# A helical minibinder against a Frischella DUF1090 protein

A glycine on one helix of the target, a DUF1090 domain-containing protein from Frischella, left a patch of backbone exposed among larger side chains. A 92-residue minibinder was modelled against this site. All structures were computed, and the changes in binding reported here came from a model's assessment of each predicted interface, not from experiment.

Target sequence: MKKQAIYWVLPLLLQFSFFANANNLTCLGKQETINNQINIAEKMNNHHQLTGLKKALDDVTTHCDNDKLKEKYQNKVKEKLAKLKEKQSDLHEAKLKGEASSKISKQEQKVRKAEKELKKAQDQLNDFYQALQQESH

Starting binder: DELEEQLELLQEEYQELEEEDKKLVEKLQEAQKKKKKSGEDDDDIEDEIEELLQQLQQVGQQMMQVQQQIALVRALMRRARRFGGFDTFSTA

Here is the predicted structure of the unmutated complex.
Amino acid sequence: MKKQAIYWVLPLLLQFSFFANANNLTCLGKQETINNQINIAEKMNNHHQLTGLKKALDDVTTHCDNDKLKEKYQNKVKEKLAKLKEKQSDLHEAKLKGEASSKISKQEQKVRKAEKELKKAQDQLNDFYQALQQESH
Amino acid sequence: DELEEQLELLQEEYQELEEEDKKLVEKLQEAQKKKKKSGEDDDDIEDEIEELLQQLQQVGQQMMQVQQQIALVRALMRRARRFGGFDTFSTA
């Protein structure tokens, strides 16, 4: 009975690491995330991590700007939307030219990929706004 | 016997995580130096640093979890040796 009893307990413990209440999107969330990493590194006596983590914390504390982060996330949505429109146009042209069904299928896959990337960027921007709203309360 | 084999596997996993941790720390230090030197595409360097921090977080959590599992296995091995009998026979 090699690892089965231990593996059974282990997956349950991993599922309960849900209390990362810090996001990595807002300036406050980034600071809290790095502070949590520092706490873990201190408990583990991992001095190699501590220097870099404290430098990262100092940088975020000094330079992070939520308005700049908002613009970054908005620009990512804009970029992914433009990419989706480009792939949709490519698919449309392939259909008009009567290209082979295998090429049309590849273009459809590229459109679906661009759609997923756009939704991911939109979700990131929405999660950022939700985190900002919670921080104001 | 099986507990000893589990302990060896866990210790090997911890060593692998330690090696990965050291590599990630070196990459983080390099990225932080690039941030001061280059400065042109700060967003790209910031994304690299953020990704490295996330990877370091995952490795750190995994190392802590493996240590807890090692401690548990060692405790079980101590109990099996003390009580002897059927448990000692199965762990030898």
């Amino acid at each position: 009975m090699k690892k089965q009893a231990i593996y059974w307990v282990l997956p349950l413990l991993l599922q309960f690491s849900f209390f990362a209440n810090a996001n990595n999107l807002t300036c406050l969330g980034k600071q809290e995330t790095i502070n949590n990493q520092i706490n873990i590194a201190e408990k583990m006596n991992n001095h190699h991590q501590l220097t870099g983590l404290k430098k990262a914390l100092d940088d975020v504390t000094t330079h992070c700007d939520n308005d700049k982060l908002k613009e970054k996330y908005q620009n990512k949505v804009k970029e992914k939307l433009a990419k989706l429109k480009e792939k949709q146009s490519d698919l449309h042209e392939a259909k008009l030219k009567g290209e082979a069904s295998s090429k049309i299928s590849k273009q459809e896959q590229k459109v679906r990929k661009a759609e997923k990337e756009l939704k991911k960027a939109q979700d990131q921007l929405n999660d950022f706004y939700q985190a900002l709203q919670q921080e104001s309360h | 016997d099986e507990l000893e084999e589990q302990l060896e596997l866990l210790q090997e996993e911890y060593q692998e995580l330690e090696e990965e941790d050291k590599k990630l720390v070196e990459k983080l230090q390099e990225a932080q130096k690039k941030k001061k030197k280059s400065g042109e595409d700060d967003d790209d360097i910031e994304d690299e640093i953020e990704e490295l921090l996330q990877q370091l977080q995952q490795v750190g959590q995994q190392m802590m979890q493996v240590q807890q599992q090692i401690a548990l296995v060692r405790a079980l091995m101590r109990r099996a040796r003390r009580f002897g009998g059927f448990d000692t026979f199965s762990t030898a």

The binder's first helix ran past that glycine, target Gly52, while its second helix faced target Gln37 and Lys30. Each trial made substitutions in the reference, meaning the best design up to that point.

## The periphery and the two helices

Trial 1 changed Ala75 to Phe in the second helix and Phe89 to Asn in the tail; neither original residue had a stable target contact. The variant matched the reference in silico and was not retained. The pose shifted, but both positions stayed off the interface.

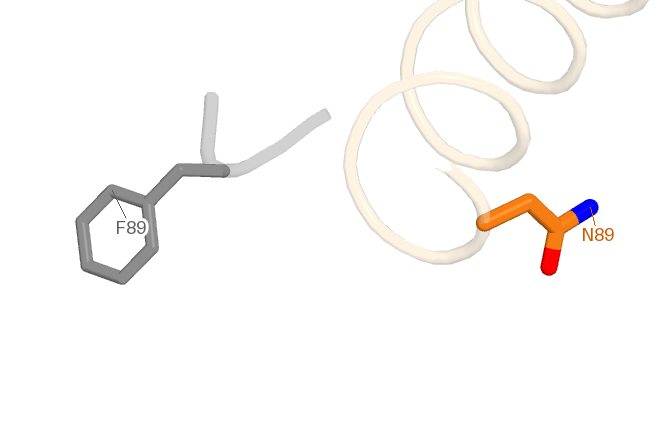
Phe89 to Asn, with the old binder overlaid on the new pose and no target residue near enough to draw; close-ups show old side chains in gray, new ones in orange and target residues in blue. Dashes in these pictures mark polar contacts in a single prediction; a bond that most other predictions lack is treated as absent in the text.

Trial 2 changed Glu2 to Pro, Leu53 to Tyr and Gln54 to Lys. Glu2 had rested on target Lys2, and Gln54 had grazed target Asn24. Binder Leu53 had packed against target Ala56, its backbone hydrogen-bonded to target Gln37. This combination underperformed severely in silico. No reliable pose emerged, possibly because tyrosine was too large for the space beside the alanine.

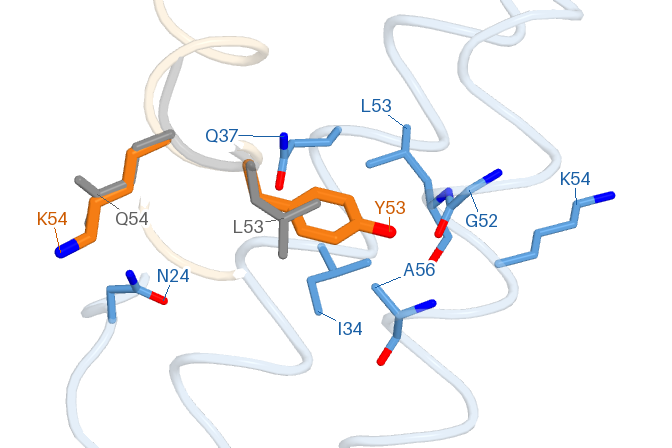
Leu53 to Tyr and Gln54 to Lys, overlaid on the earlier pose near target Asn24, Ile34, Gln37 and Ala56.

Trial 3 changed the non-contacting Glu5 to Tyr, Tyr14 to Ala and Gln69 to Tyr. Tyr14 had lain against target Met44, and Gln69 against target Leu10. The variant underperformed in silico. In a shifted pose, Tyr5 and Ala14 held no contacts and Tyr69 only brushed target Pro11. Binder Met63 reached target Met44, but apparently did not make up for the lost packing.

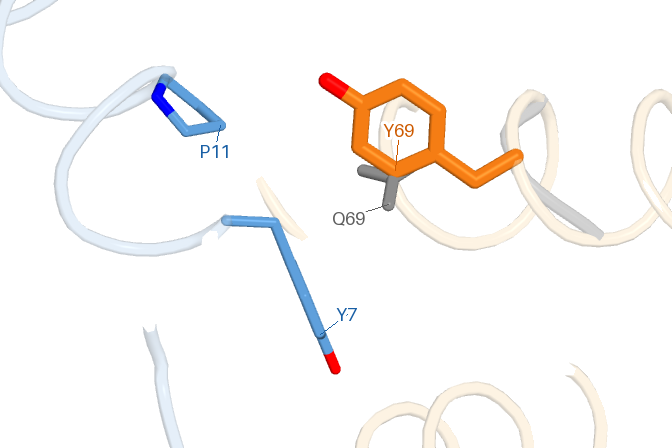
Gln69 to Tyr near target Tyr7 and Pro11, with the old binder overlaid on the new pose.

Trial 4 changed Gln6 to Arg, Gln32 to Thr and the non-contacting Gln65 to Met. Gln6 had touched target Ile6, while Gln32 had hydrogen-bonded to the backbone of target Gly52 and leaned on target Lys55. In silico, the variant was level with the reference, which stayed in place. Arg6 and Met65 had no steady partners, and Thr32 settled against target Ala56 and Asp59 as the pose moved. New packing may have offset the lost hydrogen bond.

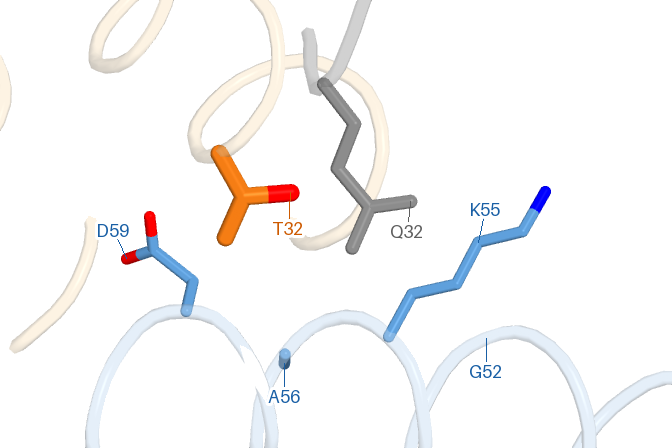
Gln32 to Thr beside target Gly52, Lys55, Ala56 and Asp59.

Trial 5 changed Leu28 to Val, Leu56 to Arg and Gln67 to Met, at positions that had packed on target Gly52, Gln49 and Met44, respectively. The result underperformed by a wide margin in silico. The model could not place the binder with confidence. Forcing a long, charged arginine between the helices was one plausible cause.

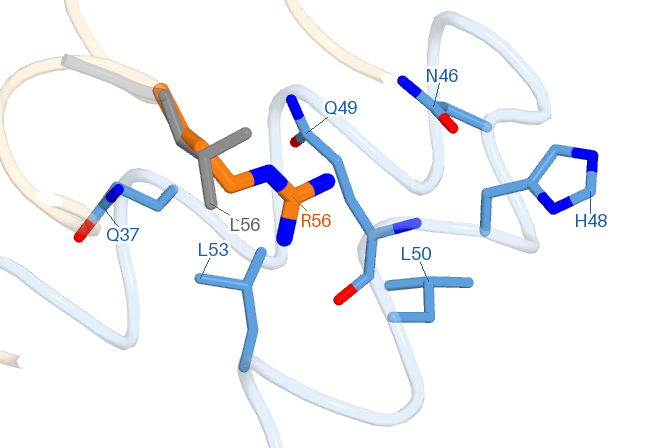
Leu56 to Arg, overlaid on the earlier pose near target Gln37, Gln49 and Leu53.

## Contacts near the target's N-terminus and elsewhere

Trial 6 changed Gln6 to Tyr, Gln54 to Thr and Met64 to Val. The originals had touched target Ile6, Asn24 (faintly) and Met44, respectively. The variant underperformed the reference in silico. Tyr6 only skimmed target Val9, while Thr54 and Val64 kept the old partners. Valine, shorter and less suited to helices than methionine, may have contributed, but the contacts offered no clear explanation.

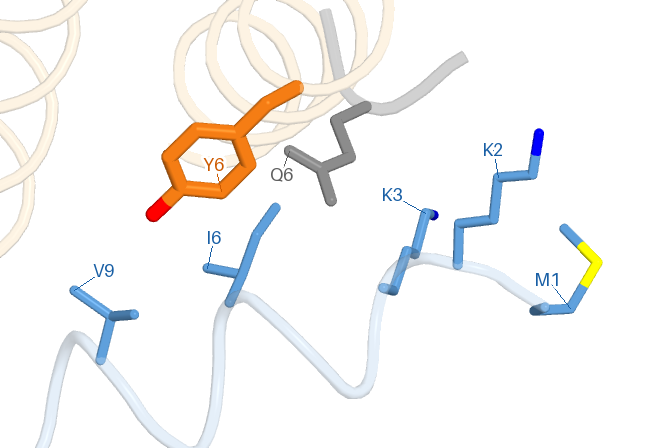
Gln6 to Tyr near target Lys2, Ile6 and Val9.

Trial 7 changed Gly60, in marginal contact with target Ile40, to Trp, and Gln69, which lay on target Leu10, to Leu. In silico, the pair greatly underperformed. No dependable pose was found, perhaps because the rigid indole ring exceeded the room available at position 60.

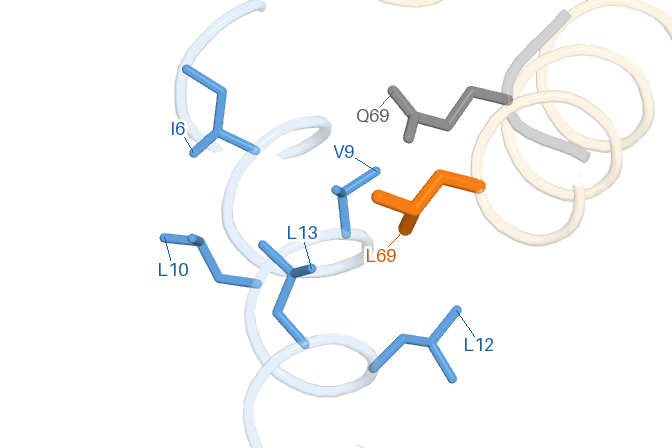
Gln69 to Leu near target Ile6, Leu10 and Leu13.

Trial 8 changed Gln6 to Arg, Gln32 to Asn and Glu50 to Asp. Besides altering the contacts with target Ile6, Gly52 and Lys55, this shortened an acid that had formed a hydrogen bond to target Asn24 and a salt bridge to target Lys30. The variant underperformed heavily in silico. Its placement was uncertain. Arg6 had been tolerated in trial 4, which cast suspicion on the two shortened side chains without separating them.

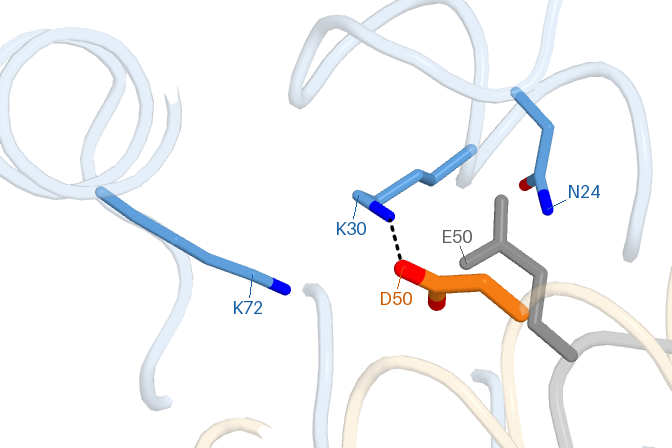
Glu50 to Asp near target Asn24, Lys30 and Lys72.

Trial 9 changed Gln6 to Asp, Lys35 to Arg and the non-contacting Gln65 to Trp. Gln6 had met target Ile6, and Lys35 had formed a salt bridge with target Asp59. The trio markedly underperformed in silico. Arginine preserved the positive charge, but without a trustworthy pose the cause could not be traced.

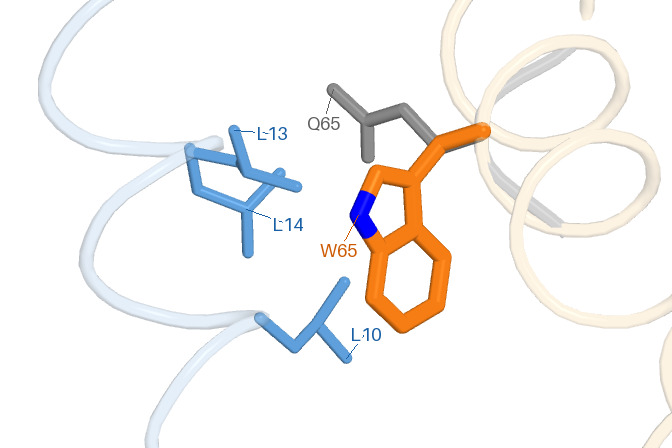
Gln65 to Trp, overlaid on the earlier pose near target Leu10, Leu13 and Leu14.

## The connecting loop and the middle of the interface

Trial 10 changed Leu9 to Val and Lys33 to Asp in the first helix, and Glu40 to Phe in the connecting loop. None had held a target contact. This variant outperformed the reference in silico and replaced it. The pose shifted, and Phe40 packed against target Asp59 and His63 while the other two remained free. Exchanging an acid for an aromatic ring near an aspartate and a histidine was the likeliest benefit, though it was not tested alone.

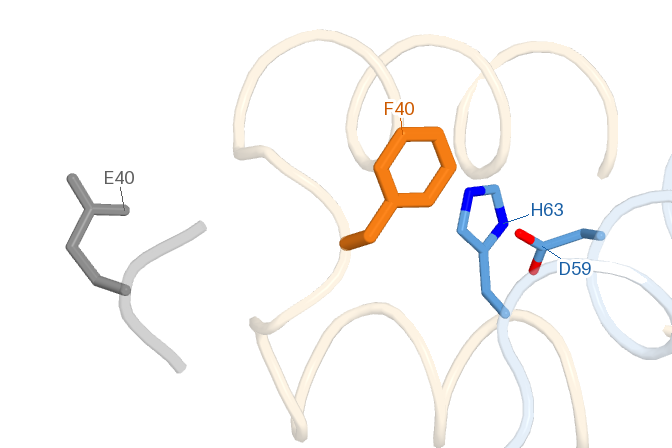
Glu40 to Phe beside target Asp59 and His63, with the old binder overlaid on the new pose.

Trial 11 changed Gly60 to Lys and Gln61 to His. Both had lightly touched target Ile40, and Gly60 had also grazed target Gln49. The variant underperformed drastically in silico. It yielded no reliable complex, possibly because the lysine's charge would have been enclosed without an acidic partner.

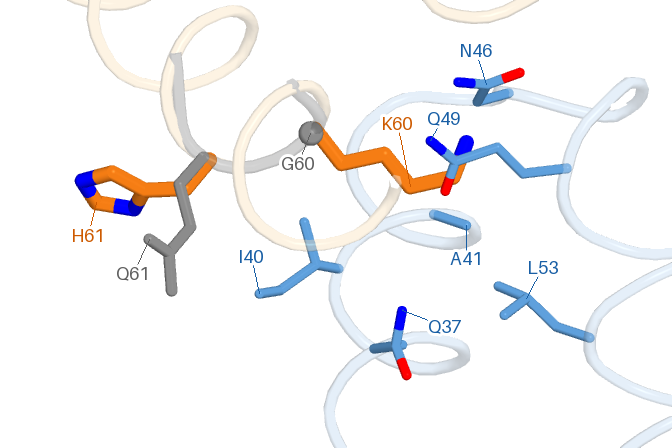
Gly60 to Lys and Gln61 to His, overlaid on the earlier pose near target Gln37, Ile40 and Gln49.

Trial 12 changed Leu28, over target Gly52, to Thr, and Gln67, against target Met44, to Leu. Here the design strongly underperformed in silico, and its pose was unresolved. As in trial 5, a short, β-branched residue at position 28 may have covered the glycine poorly, although both trials also replaced Gln67.

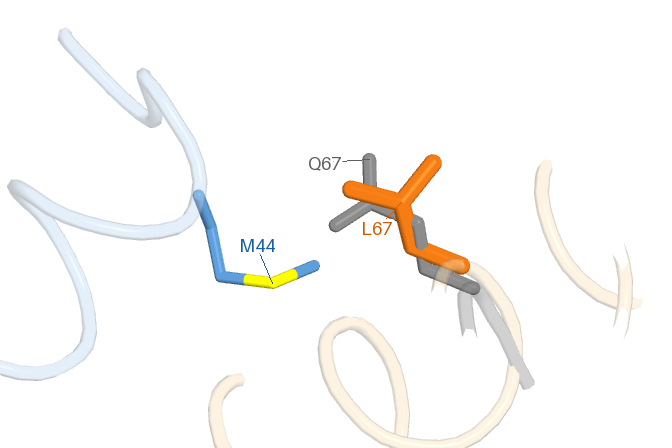
Gln67 to Leu, overlaid on the earlier pose near target Met44.

Trial 13 changed Lys22, which lay against target His48, to Tyr, and Gly60, just within reach of target Ile40 and Gln49, to Gln. The pair outperformed the reference in silico and was carried forward. In the shifted pose, Tyr22 kept the histidine contact. Gln60 hydrogen-bonded to target Gln37, including its backbone, and to target Gln49, packing against both and against target Ile40. Binder Leu56 also gained contact with target Leu53. A flexible, neutral amide seemed to suit this glutamine-lined gap better than tryptophan or lysine, though Tyr22 may have shared the credit.

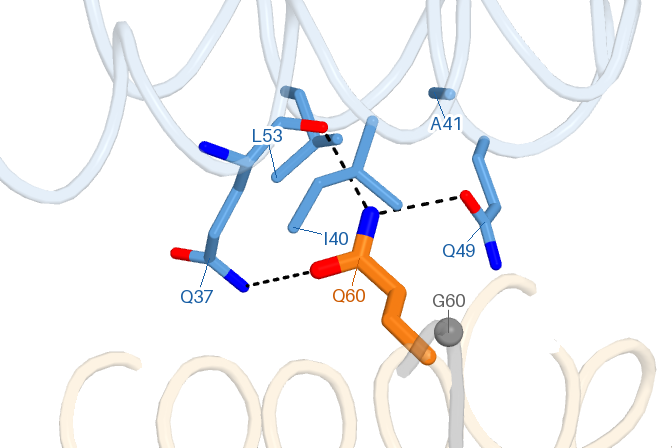
Gly60 to Gln among target Gln37, Ile40 and Gln49.

Trial 14 changed Phe40 to Tyr, Asp47 to Val and Leu56 to Phe. Phe40 had rested on target His63, Asp47 had formed a salt bridge with target Lys72, and Leu56 had packed on target Gln49 and Leu53. In silico, the variant underperformed sharply. Tyr40 kept its contact, but Val47 had none and Phe56 lost target Leu53. Binder Glu50 also lost its hydrogen bond to target Asn24, and binder Gln57 its packing on target Gln37. The missing charge pair and the bulkier ring at position 56 were both plausible causes.

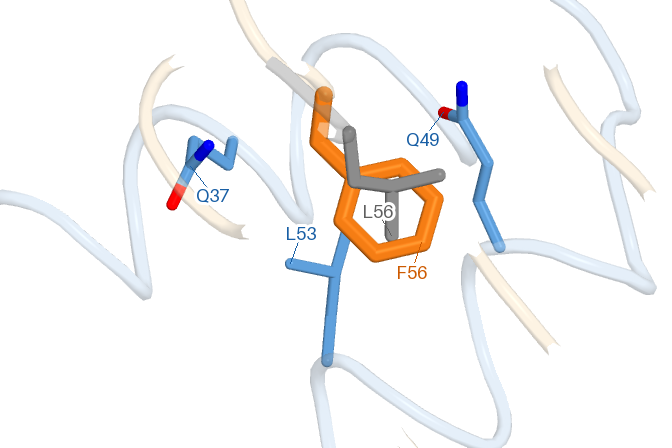
Leu56 to Phe near target Gln37, Gln49 and Leu53.

## Around target His48 and Gly52

Trial 15 changed Gln29 to Met, Glu50 to Asp and the non-contacting Arg74 to Gln. Gln29 had skimmed target His48 and Thr51, and Glu50 had bonded to target Asn24 and Lys30. The variant outperformed in silico, becoming the new reference. Met29 packed on target His48 and Gly52, Asp50 kept only the salt bridge to Lys30, and Gln74 stayed free. Binder Glu26 gained packing and a hydrogen bond with target His48, and binder Asp41 paired with target Lys68. Methionine's flexible, nonpolar chain probably suited the shallow surface. Asp50, also present in trial 8, was evidently acceptable in this setting.

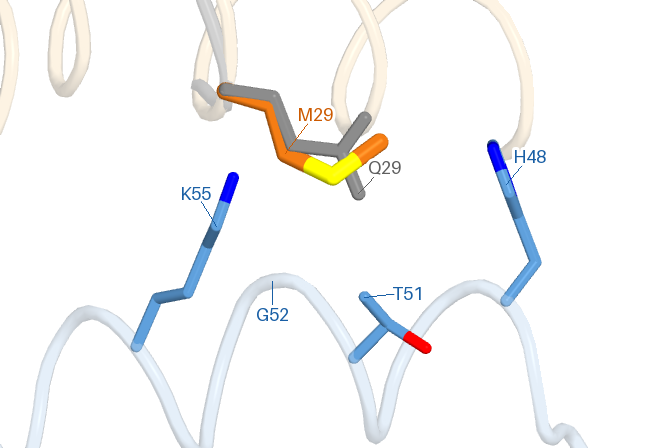
Gln29 to Met near target His48, Thr51 and Gly52, with the old binder overlaid on the new pose.

Trial 16 changed Leu56, packed on target Gln49 and Leu53, to Ile, and Gln61, by then without a stable contact, to Leu. The variant neither outperformed nor underperformed in silico and was set aside. Ile56 kept only target Gln49, Leu61 reached target Phe19, and binder Met63 met target Met44. These gains may have balanced the losses, which included packing by binder Asp21 and Met29.

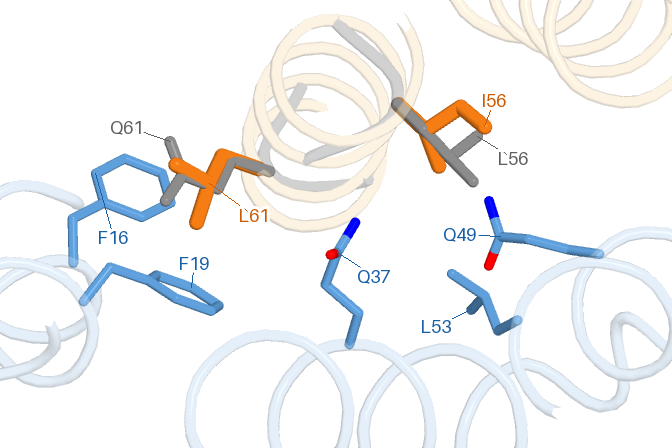
Leu56 to Ile and Gln61 to Leu near target Phe19, Gln49 and Leu53.

Trial 17 changed Leu28, over target Gly52, to Gln, together with Gln61 to Leu and Thr88 to Ala at non-contacting positions. In silico, it was on a par with the reference and was not kept. Gln28 still covered the glycine and took over the backbone hydrogen bond from binder Gln32, apparently an even exchange. Leu61 touched target Phe16, and Ala88 touched nothing.

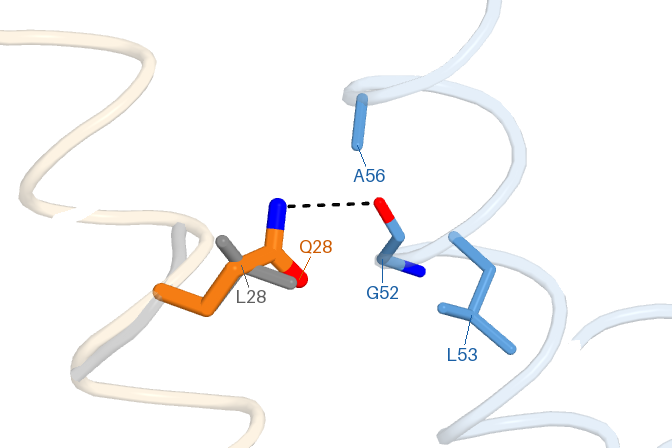
Leu28 to Gln beside target Gly52, Leu53 and Ala56.

Trial 18 again changed Leu28 to Gln over target Gly52, now with Asp43, which lay on target Lys72, to Asn, and the non-contacting Leu72 to His. Performance in silico was essentially unchanged, and the reference stood. Asn43 kept its contact, His72 made none, and Gln28 again displaced Gln32 as the glycine's hydrogen-bond partner. Position 28 thus appeared to accept a polar side chain of sufficient reach.

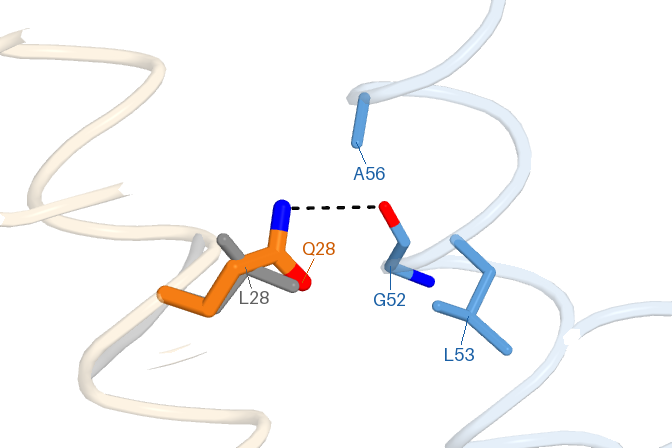
Leu28 to Gln near target Gly52, Leu53 and Ala56.

## The interface as a whole

The best design came from trial 15. It far outperformed the starting binder in silico, with a confidently predicted interface. It carried Leu9 to Val, Lys22 to Tyr, Gln29 to Met, Lys33 to Asp, Glu40 to Phe, Glu50 to Asp, Gly60 to Gln and Arg74 to Gln.

Final binder: DELEEQLEVLQEEYQELEEEDYKLVEKLMEAQDKKKKSGFDDDDIEDEIDELLQQLQQVQQQMMQVQQQIALVQALMRRARRFGGFDTFSTA

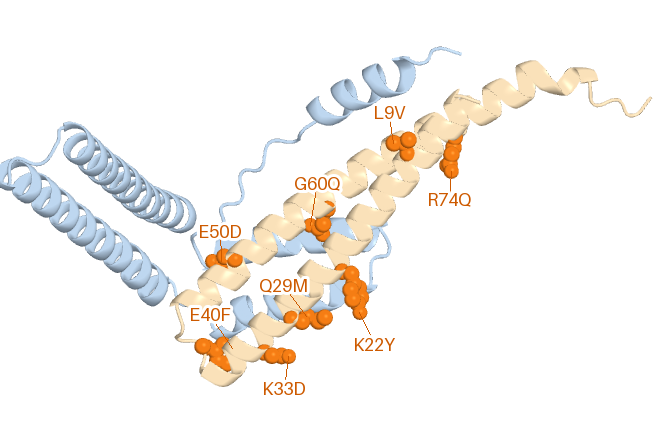
The complete final complex, with the target in pale blue, the binder in pale orange and side chains that differ from the start as orange spheres.

Because substitutions came in groups, individual preferences remained inferences. At the centre, the predictions favored a neutral amide at binder position 60, between target Gln37 and Gln49, with leucine-sized aliphatic residues at positions 53 and 56. Along the first helix, they favored covering target His48 and Gly52 with Tyr22, Val25, Glu26, Met29 and leucine or glutamine at position 28, with a glutamine bonding to the glycine's backbone. Toward the edge, they favored an aromatic ring at position 40 against target His63, acids at positions 41, 47 and 50 facing the target's lysines, and Lys35 opposite target Asp59.

The predictions disfavored designs with bulky rings at binder positions 53, 56 or 60, positive charges at 56 or 60, or no acid at 47. Short, β-branched residues at 28, paired with nonpolar replacements of Gln67, also fared poorly.